Swapping residues in a minibinder against an AsnC family protein

The target is an AsnC family transcriptional regulatory protein from Thermoproteaceae.

Target sequence: MDEIDRKLIELLQMDGKKTLQELAEAVNRPKTTIASRIKKLEEKGYIMGYKAVVNPFLLGYQVLAFVMASVRRGEAAGQKPLQEQLAERILNDCSGKSDLPLVEEAYIITGPYDLLLKVWARDIKQLSSFLVSYLASIPDIQRTETLMVLEIVEDWRRRYMPVASGP

Starting binder sequence: MTAKEGLDYIDRSNPDYDESLSEDARLNGDLLDQALRIAEAAKARGLPVEAVLSSNLRERTAVLRLRLGDDVEERRYADRPQ

This is the structural model for those sequences.
Amino acid sequence: MDEIDRKLIELLQMDGKKTLQELAEAVNRPKTTIASRIKKLEEKGYIMGYKAVVNPFLLGYQVLAFVMASVRRGEAAGQKPLQEQLAERILNDCSGKSDLPLVEEAYIITGPYDLLLKVWARDIKQLSSFLVSYLASIPDIQRTETLMVLEIVEDWRRRYMPVASGP
Amino acid sequence: MTAKEGLDYIDRSNPDYDESLSEDARLNGDLLDQALRIAEAAKARGLPVEAVLSSNLRERTAVLRLRLGDDVEERRYADRPQ
């Protein structure tokens, strides 16, 4: 990871549609060098992909909630802990393509709850059905806590993750 | 508006209901919707607000906690006969 690679990671987070010419000009290097560097960053996993940043409200999602769920202890099947298996199942089931909401993100967390889910629902009724029908149908899930989001304060156009500076 | 007044508004719309999970979901949805509307109105007036639904899925019980500024009200919601 050198200075050019750091700058490419930052520039592409600000605008993933920048052309090779624009990137080359920004770092004062030939386009062929930039293409090779980006390919290597992708192969090494520094850049995991590219996607559009969308407005979920314009796509029909009116509700954002964070749902914490506790998972019954003591049962591990196979190589994965139960909470990890359940998180993967929930992510697969709740892709936003059915009567189920979109679970955009899932995390295994510390504390009295095991899972933290970021849930986009079309409306409150869909969220409620997710809580009391879908999650209730999973015997290993015991308790939930739901925090409704009143306002999203992040300005996506100004947020990027700089490469952390080491000592 | 107080947290108790918000919870009483929601609770007064609670009819007797005698069956399916889809009807439980509808009732939960109505409560969450009213709590959200109250919370949005309070936020527009500069009042701190919390509306949290805590559920025990095995016992089919829930507690809606509504905080409006310094006022805190809780409603326990159970799907079993008394």
């Amino acid at each position: 990871m050198d200075e050019i690679d750091r700058k490419l990671i930052e520039l592409l987070q600000m605008d993933g549609k920048k052309t090779l010419q624009e990137l080359a000009e920004a770092v004062n290097r030939p386009k062929t060098t930039i293409a090779s560097r980006i390919k290597k960053l992708e192969e090494k996993g520094y850049i995991m992909g590219y996607k559009a940043v969308v407005n979920p409200f314009l796509l029909g999602y009116q509700v954002l909630a964070f749902v914490m769920a506790s998972v019954r202890r003591g049962e591990a099947a196979g190589q994965k802990p139960l909470q990890e298996q359940l998180a993967e199942r929930i992510l697969n089931d709740c892709s936003g393509k059915s009567d189920l909401p979109l679970v955009e993100e899932a995390y295994i967390i510390t504390g009295p709850y095991d899972l933290l889910l970021k849930v986009w629902a079309r409306d409150i009724k869909q969220l409620s059905s997710f809580l009391v029908s879908y999650l209730a149908s999973i015997p290993d899930i015991q308790r939930t806590e739901t925090l409704m989001v009143l306002e999203i304060v992040e300005d996506w156009r100004r947020r990027y993750m700089p490469v952390a500076s080491g000592p | 508006m107080t947290a108790k007044e918000g919870l009483d508004y929601i609770d007064r719309s609670n009819p007797d209901y005698d069956e399916s999970l889809s009807e439980d979901a509808r009732l939960n949805g109505d409560l969450l919707d009213q709590a959200l509307r109250i919370a949005e109105a309070a936020k527009a007036r500069g009042l701190p607000v919390e509306a949290v639904l805590s559920s025990n899925l095995r016992e089919r019980t829930a507690v809606l906690r509504l905080r409006l500024g310094d006022d805190v009200e809780e409603r326990r919601y159970a799907d079993r006969p008394q």

Every structure and every change in binding here comes from prediction, not measurement.

1. Does pairing G29S with L36I raise, lower or preserve the starting binder's predicted binding? Result: It roughly preserves it. The starting design has no reliable placement on the target, so there are no old contacts to compare. In the variant's third helix, S29 makes a backbone hydrogen bond to target S128, and I36 rests against target I124 and M148. These contacts bring no clear gain, so the starting design remains the template, the best design so far, on which the next step builds.

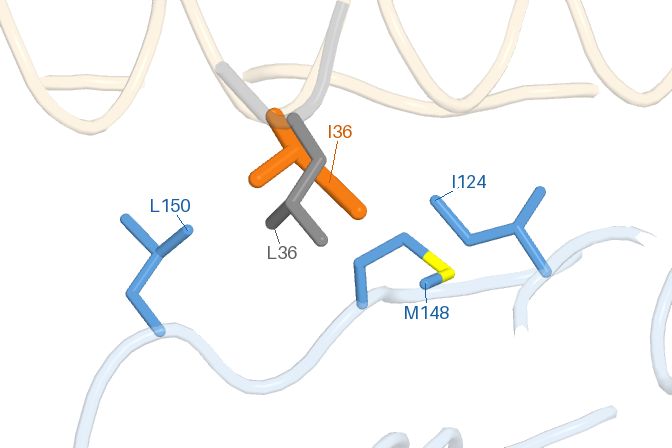
L36I near target I124, M148 and L150, with the old side chain gray, the new one orange and target residues blue. Each close-up shows one of several predicted models, with close polar atoms joined by dashes; only those that persist from model to model count as bonds in the text.

2. Which way does predicted affinity move with L57T, in a binder loop? Result: Downward. Threonine is shorter and more polar than leucine, but neither design docks convincingly, so contacts cannot explain the drop. L57 stays.

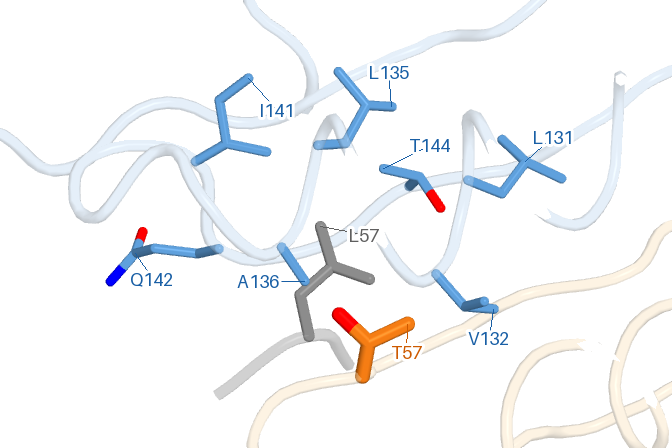
L57T with target L135, A136, I141 and T144.

3. A binder must be at least as good as the template. Is the variant with R26K and V52A expected to clear that bar? Result: Yes, it about matches it. One swap retains a positive charge in the third helix, and the other trims a side chain in the first strand. The binding geometry remains uncertain, and neither swap is kept.

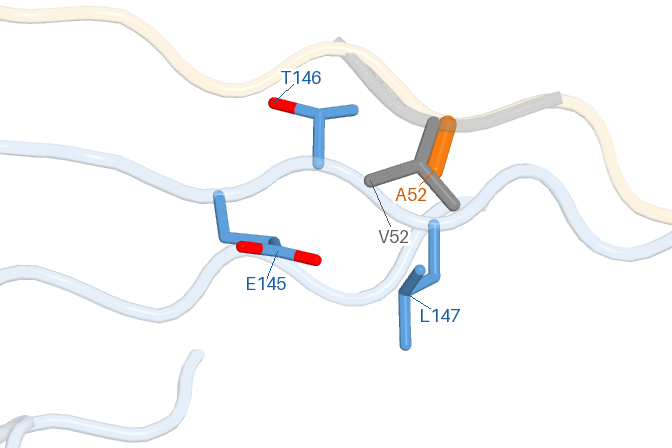
V52A beside target E145, T146 and L147.

4. Does K43H, in the third helix, raise, lower or preserve modelled binding? Result: It raises it. The binder now takes a definite position, with H43 lying against target L150 and hydrogen bonding to target E151. Histidine offers a flat ring for packing and nitrogens for hydrogen bonds, which may suit this mixed patch better than a flexible lysine does. K43H joins the template.

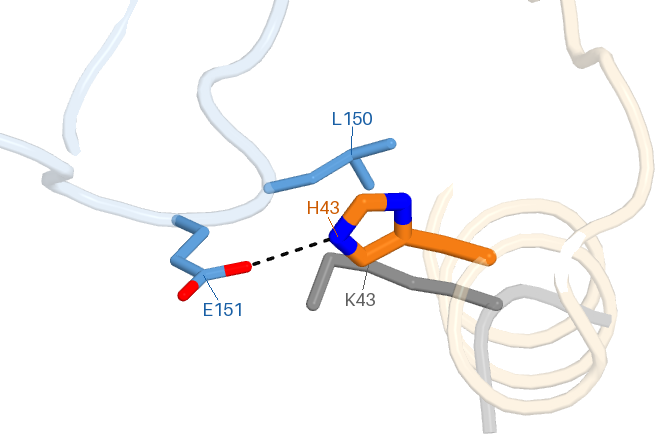
K43H beside target L150 and E151.

5. In which direction does computed affinity move with L57N? Result: Downward. In the template, L57 nestles among target L135, A136, I141 and T144, and its backbone hydrogen bonds to that of target Q142. With asparagine, the binder has no dependable placement. A polar amide of similar size is probably a poor substitute in this largely nonpolar pocket, and the swap is dropped.

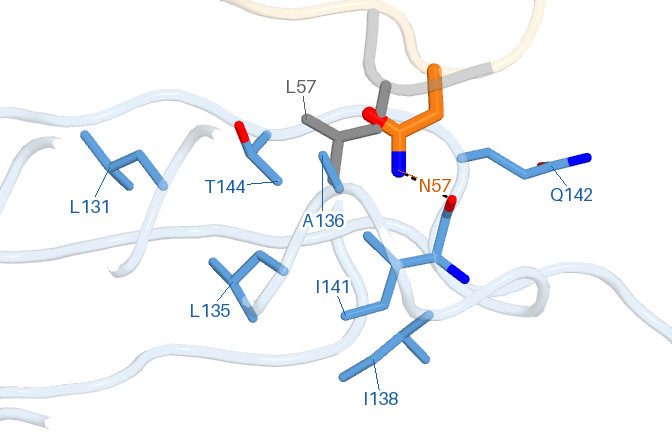
L57N among target L135, A136, I141, Q142 and T144.

6. Is E40R predicted to bind at least as well as the template? Result: Yes, it roughly equals it. In the third helix, E40 only grazes target L150, and R40 grazes target V149 and L150. Binder A39 loses its packing against target L150, and binder S54 its hydrogen bond to target E145, at no evident net cost. Tolerance of a charge reversal suggests that position 40 is peripheral. The template keeps E40.

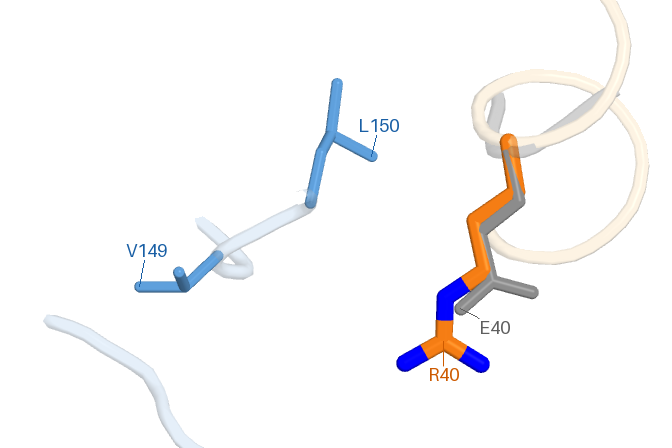
E40R near target V149 and L150.

7. Does D33G strengthen, weaken or preserve predicted binding? Result: It leaves it about the same. D33, in the third helix, leans on target I124, which glycine hardly reaches. Meanwhile binder M1 and A3 gain packing against target S137 and Y134 respectively, and binder T2 gains a backbone hydrogen bond to target S137. These gains may offset the loss, or the aspartate may contribute little. D33 stays.

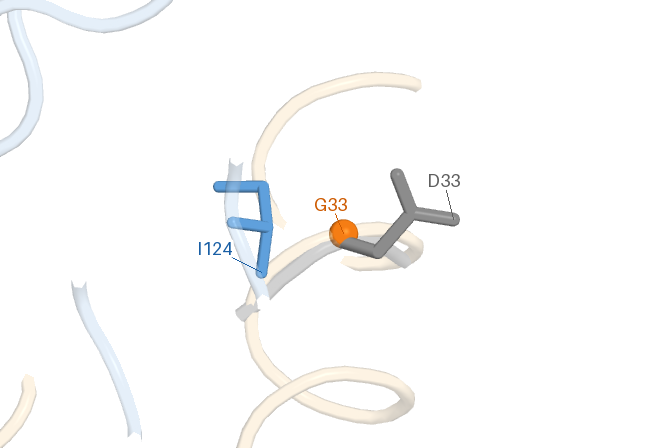
D33G next to target I124.

8. Where does expected affinity go with E40L and R58L together? Result: Down. E40 has little contact, but the loop residue R58 hydrogen bonds to the backbone of target A136 and I141 and lies against target Q142. The variant no longer docks reliably. A leucine side chain cannot make those bonds, so R58L is the likelier cause, although the pair does not isolate it. Both swaps are discarded.

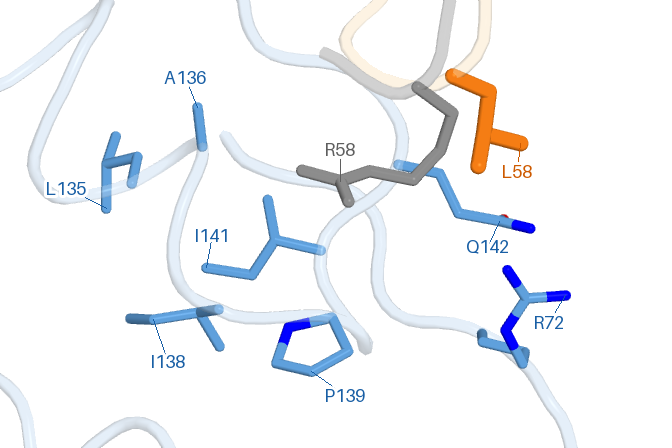
R58L with target A136, I141 and Q142.

9. Does the variant with H43N and L57Q at least match the template's predicted binding? Result: No, it falls far short. The swaps remove both the ring that meets target L150 and E151 and the leucine in the pocket by target L135, and no trustworthy complex emerges. Disturbing two separate anchors plausibly accounts for the size of the loss, though their shares are unknown. The template is unchanged.

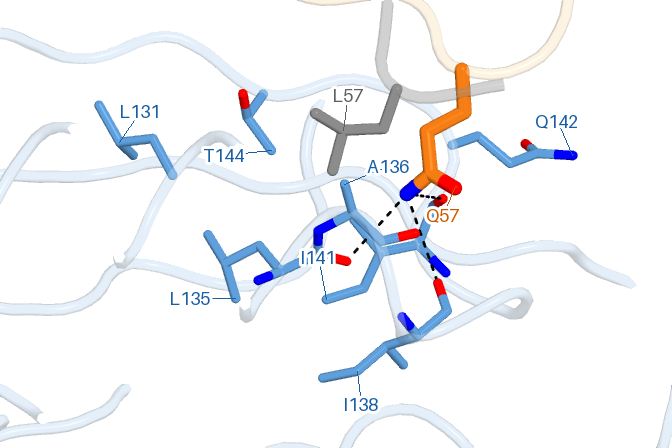
L57Q among target L135, A136, I141 and T144.

10. Do L36W and H43Y together raise, lower or preserve computed binding? Result: They lower it. In the template, L36 sits against target M148 while H43 engages target L150 and E151. With larger aromatic residues at both helix positions, the binder's placement becomes uncertain. Crowding or loss of the histidine's hydrogen bond could be responsible, and neither swap is carried forward.

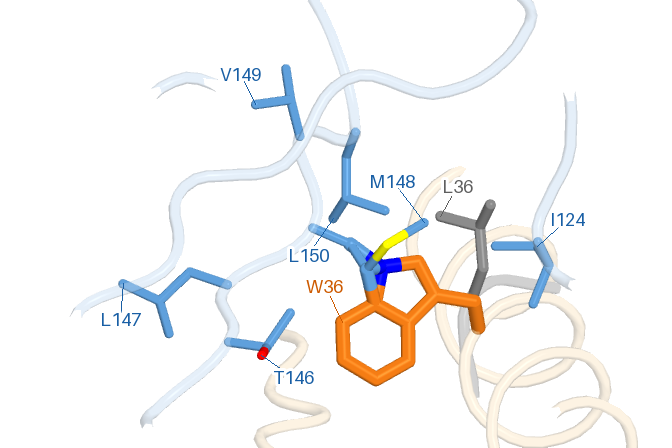
L36W near target I124, M148 and L150.

11. Which way does modelled affinity move with L57I? Result: Downward. Isoleucine matches leucine in size and is also nonpolar, yet the binder loses its well-defined fit. Branching closer to the backbone may suit the loop, or the pocket by target L135 and A136, less well. Together with the threonine and asparagine results, this suggests that shape matters as well as hydrophobicity. L57 stays.

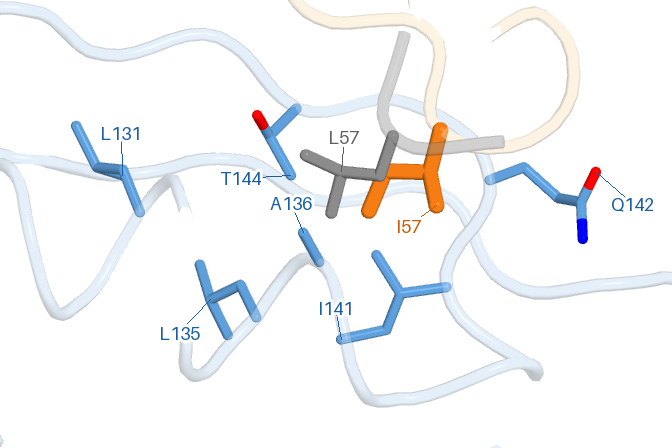
L57I among target L135, A136, I141 and T144.

12. Is the variant with A25P and N28L expected to be at least as good a binder as the template? Result: Yes, and it surpasses it. In the third helix, P25 retains alanine's backbone hydrogen bond to target S128 and adds packing against target S128, S129 and V132. L28 keeps asparagine's contact with target V132 and also reaches target S128. The added nonpolar contact seems to outweigh three losses: the hydrogen bonds of binder G29 and S54 to target S128 and E145, and the packing of binder A39 against target L150. Both swaps enter the template, and neither can be credited alone.

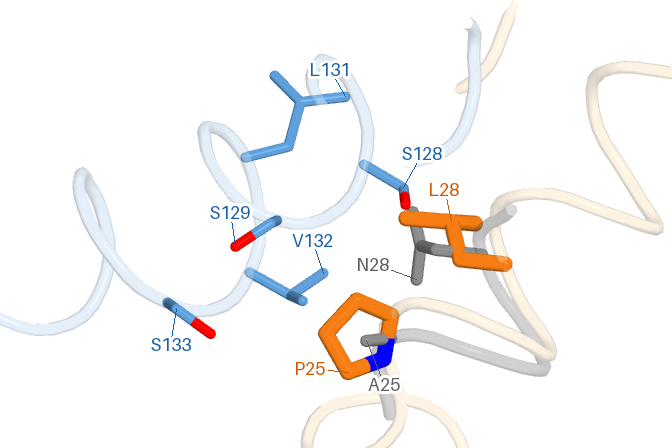
A25P and N28L with target S128, S129, L131 and V132.

13. Does L32K raise, lower or preserve predicted binding? Result: It lowers it sharply. L32, in the third helix, only brushes target I124 and L131, yet with lysine the binder finds no convincing position. The likely cost is a charge placed among nonpolar side chains, so light contact need not mean that a position is free to vary. L32 is retained.

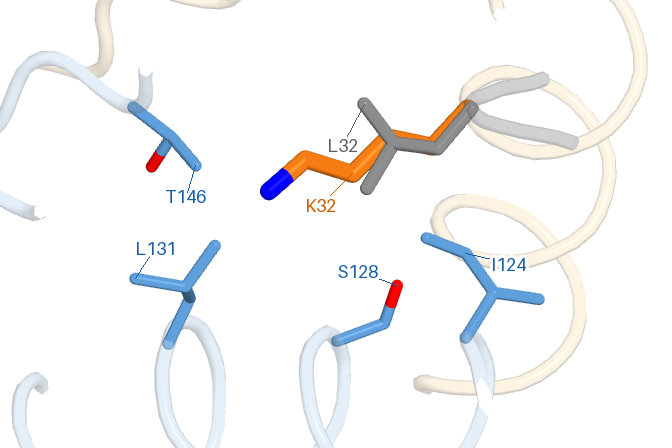
L32K near target I124, S128 and L131.

14. In which direction does expected affinity move with R26Y and H43M? Result: Downward. Y26 settles against target K125, which R26 only skims. M43 still meets target L150 but lacks the hydrogen bond to target E151, and binder P25 loses its packing against target V132. The missing bond fits the benefit of histidine in step 4, though either swap could contribute. Neither is kept.

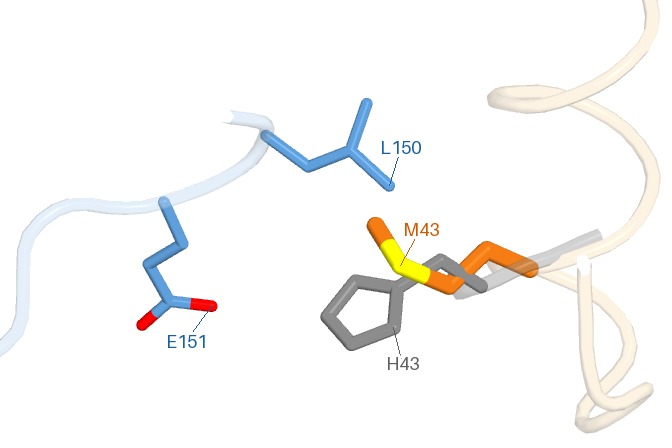
H43M beside target L150 and E151.

15. With the template's predicted binding as the bar, does S22F clear it? Result: Yes, by a wide margin. S22, in a binder loop, scarcely reaches target V132, whereas phenylalanine packs against it. The ring probably extends the nonpolar cluster that binder P25 and L28 form around this valine, shielding it from water. S22F joins the template.

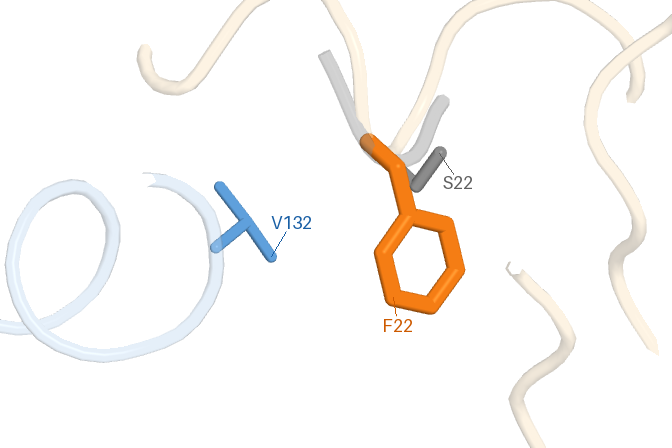
S22F next to target V132.

16. Does A39L raise, lower or preserve modelled binding? Result: It lowers it. A39, in the third helix, lightly touches target L150, while the larger leucine makes no consistent target contact. Binder G29 regains its backbone hydrogen bond to target S128, so the contacts do not readily explain the decline. A39 stays.

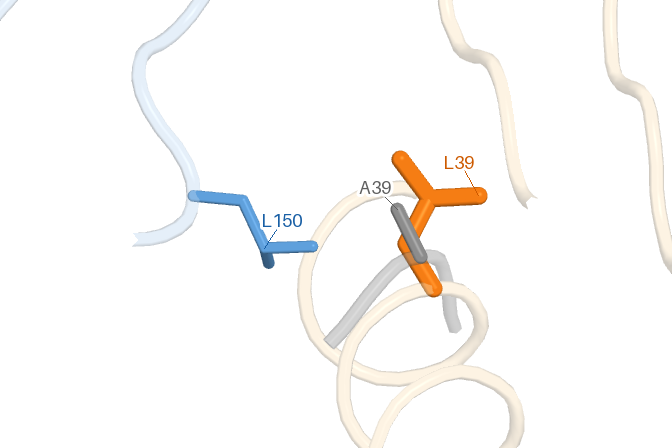
A39L near target L150.

The best design is the template from step 15, carrying S22F, A25P, N28L and K43H. It is predicted to bind far better than the starting design, and its interface is modelled with confidence.

Final binder sequence: MTAKEGLDYIDRSNPDYDESLFEDPRLLGDLLDQALRIAEAAHARGLPVEAVLSSNLRERTAVLRLRLGDDVEERRYADRPQ

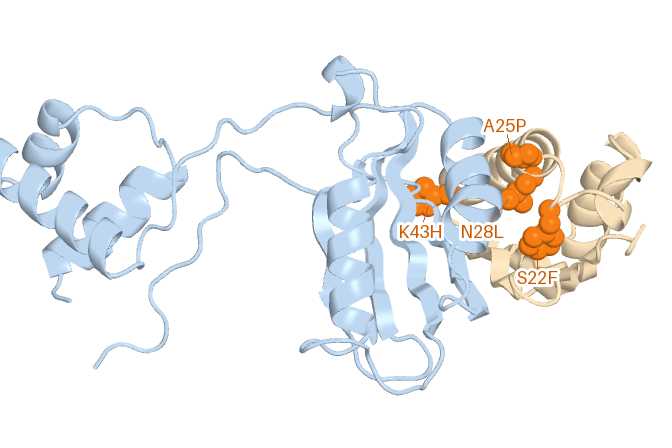
The final complex, with the target pale blue, the binder pale orange and the side chains that differ from the start as orange spheres.

For this target, the predictions favor nonpolar cover around target V132, supplied by binder F22, P25 and L28. They also favor leucine at binder position 57, in the pocket by target L135 and A136, and histidine at 43, where it can both pack against target L150 and hydrogen bond to target E151. Binder L32 and L36 cover the patch formed by target I124 and M148, and binder R58 bonds to the target backbone, although positions 36 and 58 change only in paired swaps. Binder L53 and S55, which no step tests, pair backbone to backbone with target T146 and T144.

The predictions disfavor lysine at binder position 32, polar or beta-branched residues at 57 and leucine at 39. Less certainly, they argue against replacing H43 or R58 or placing tryptophan at 36. Binder positions 33 and 40 tolerate the swaps tried, but gain nothing from them.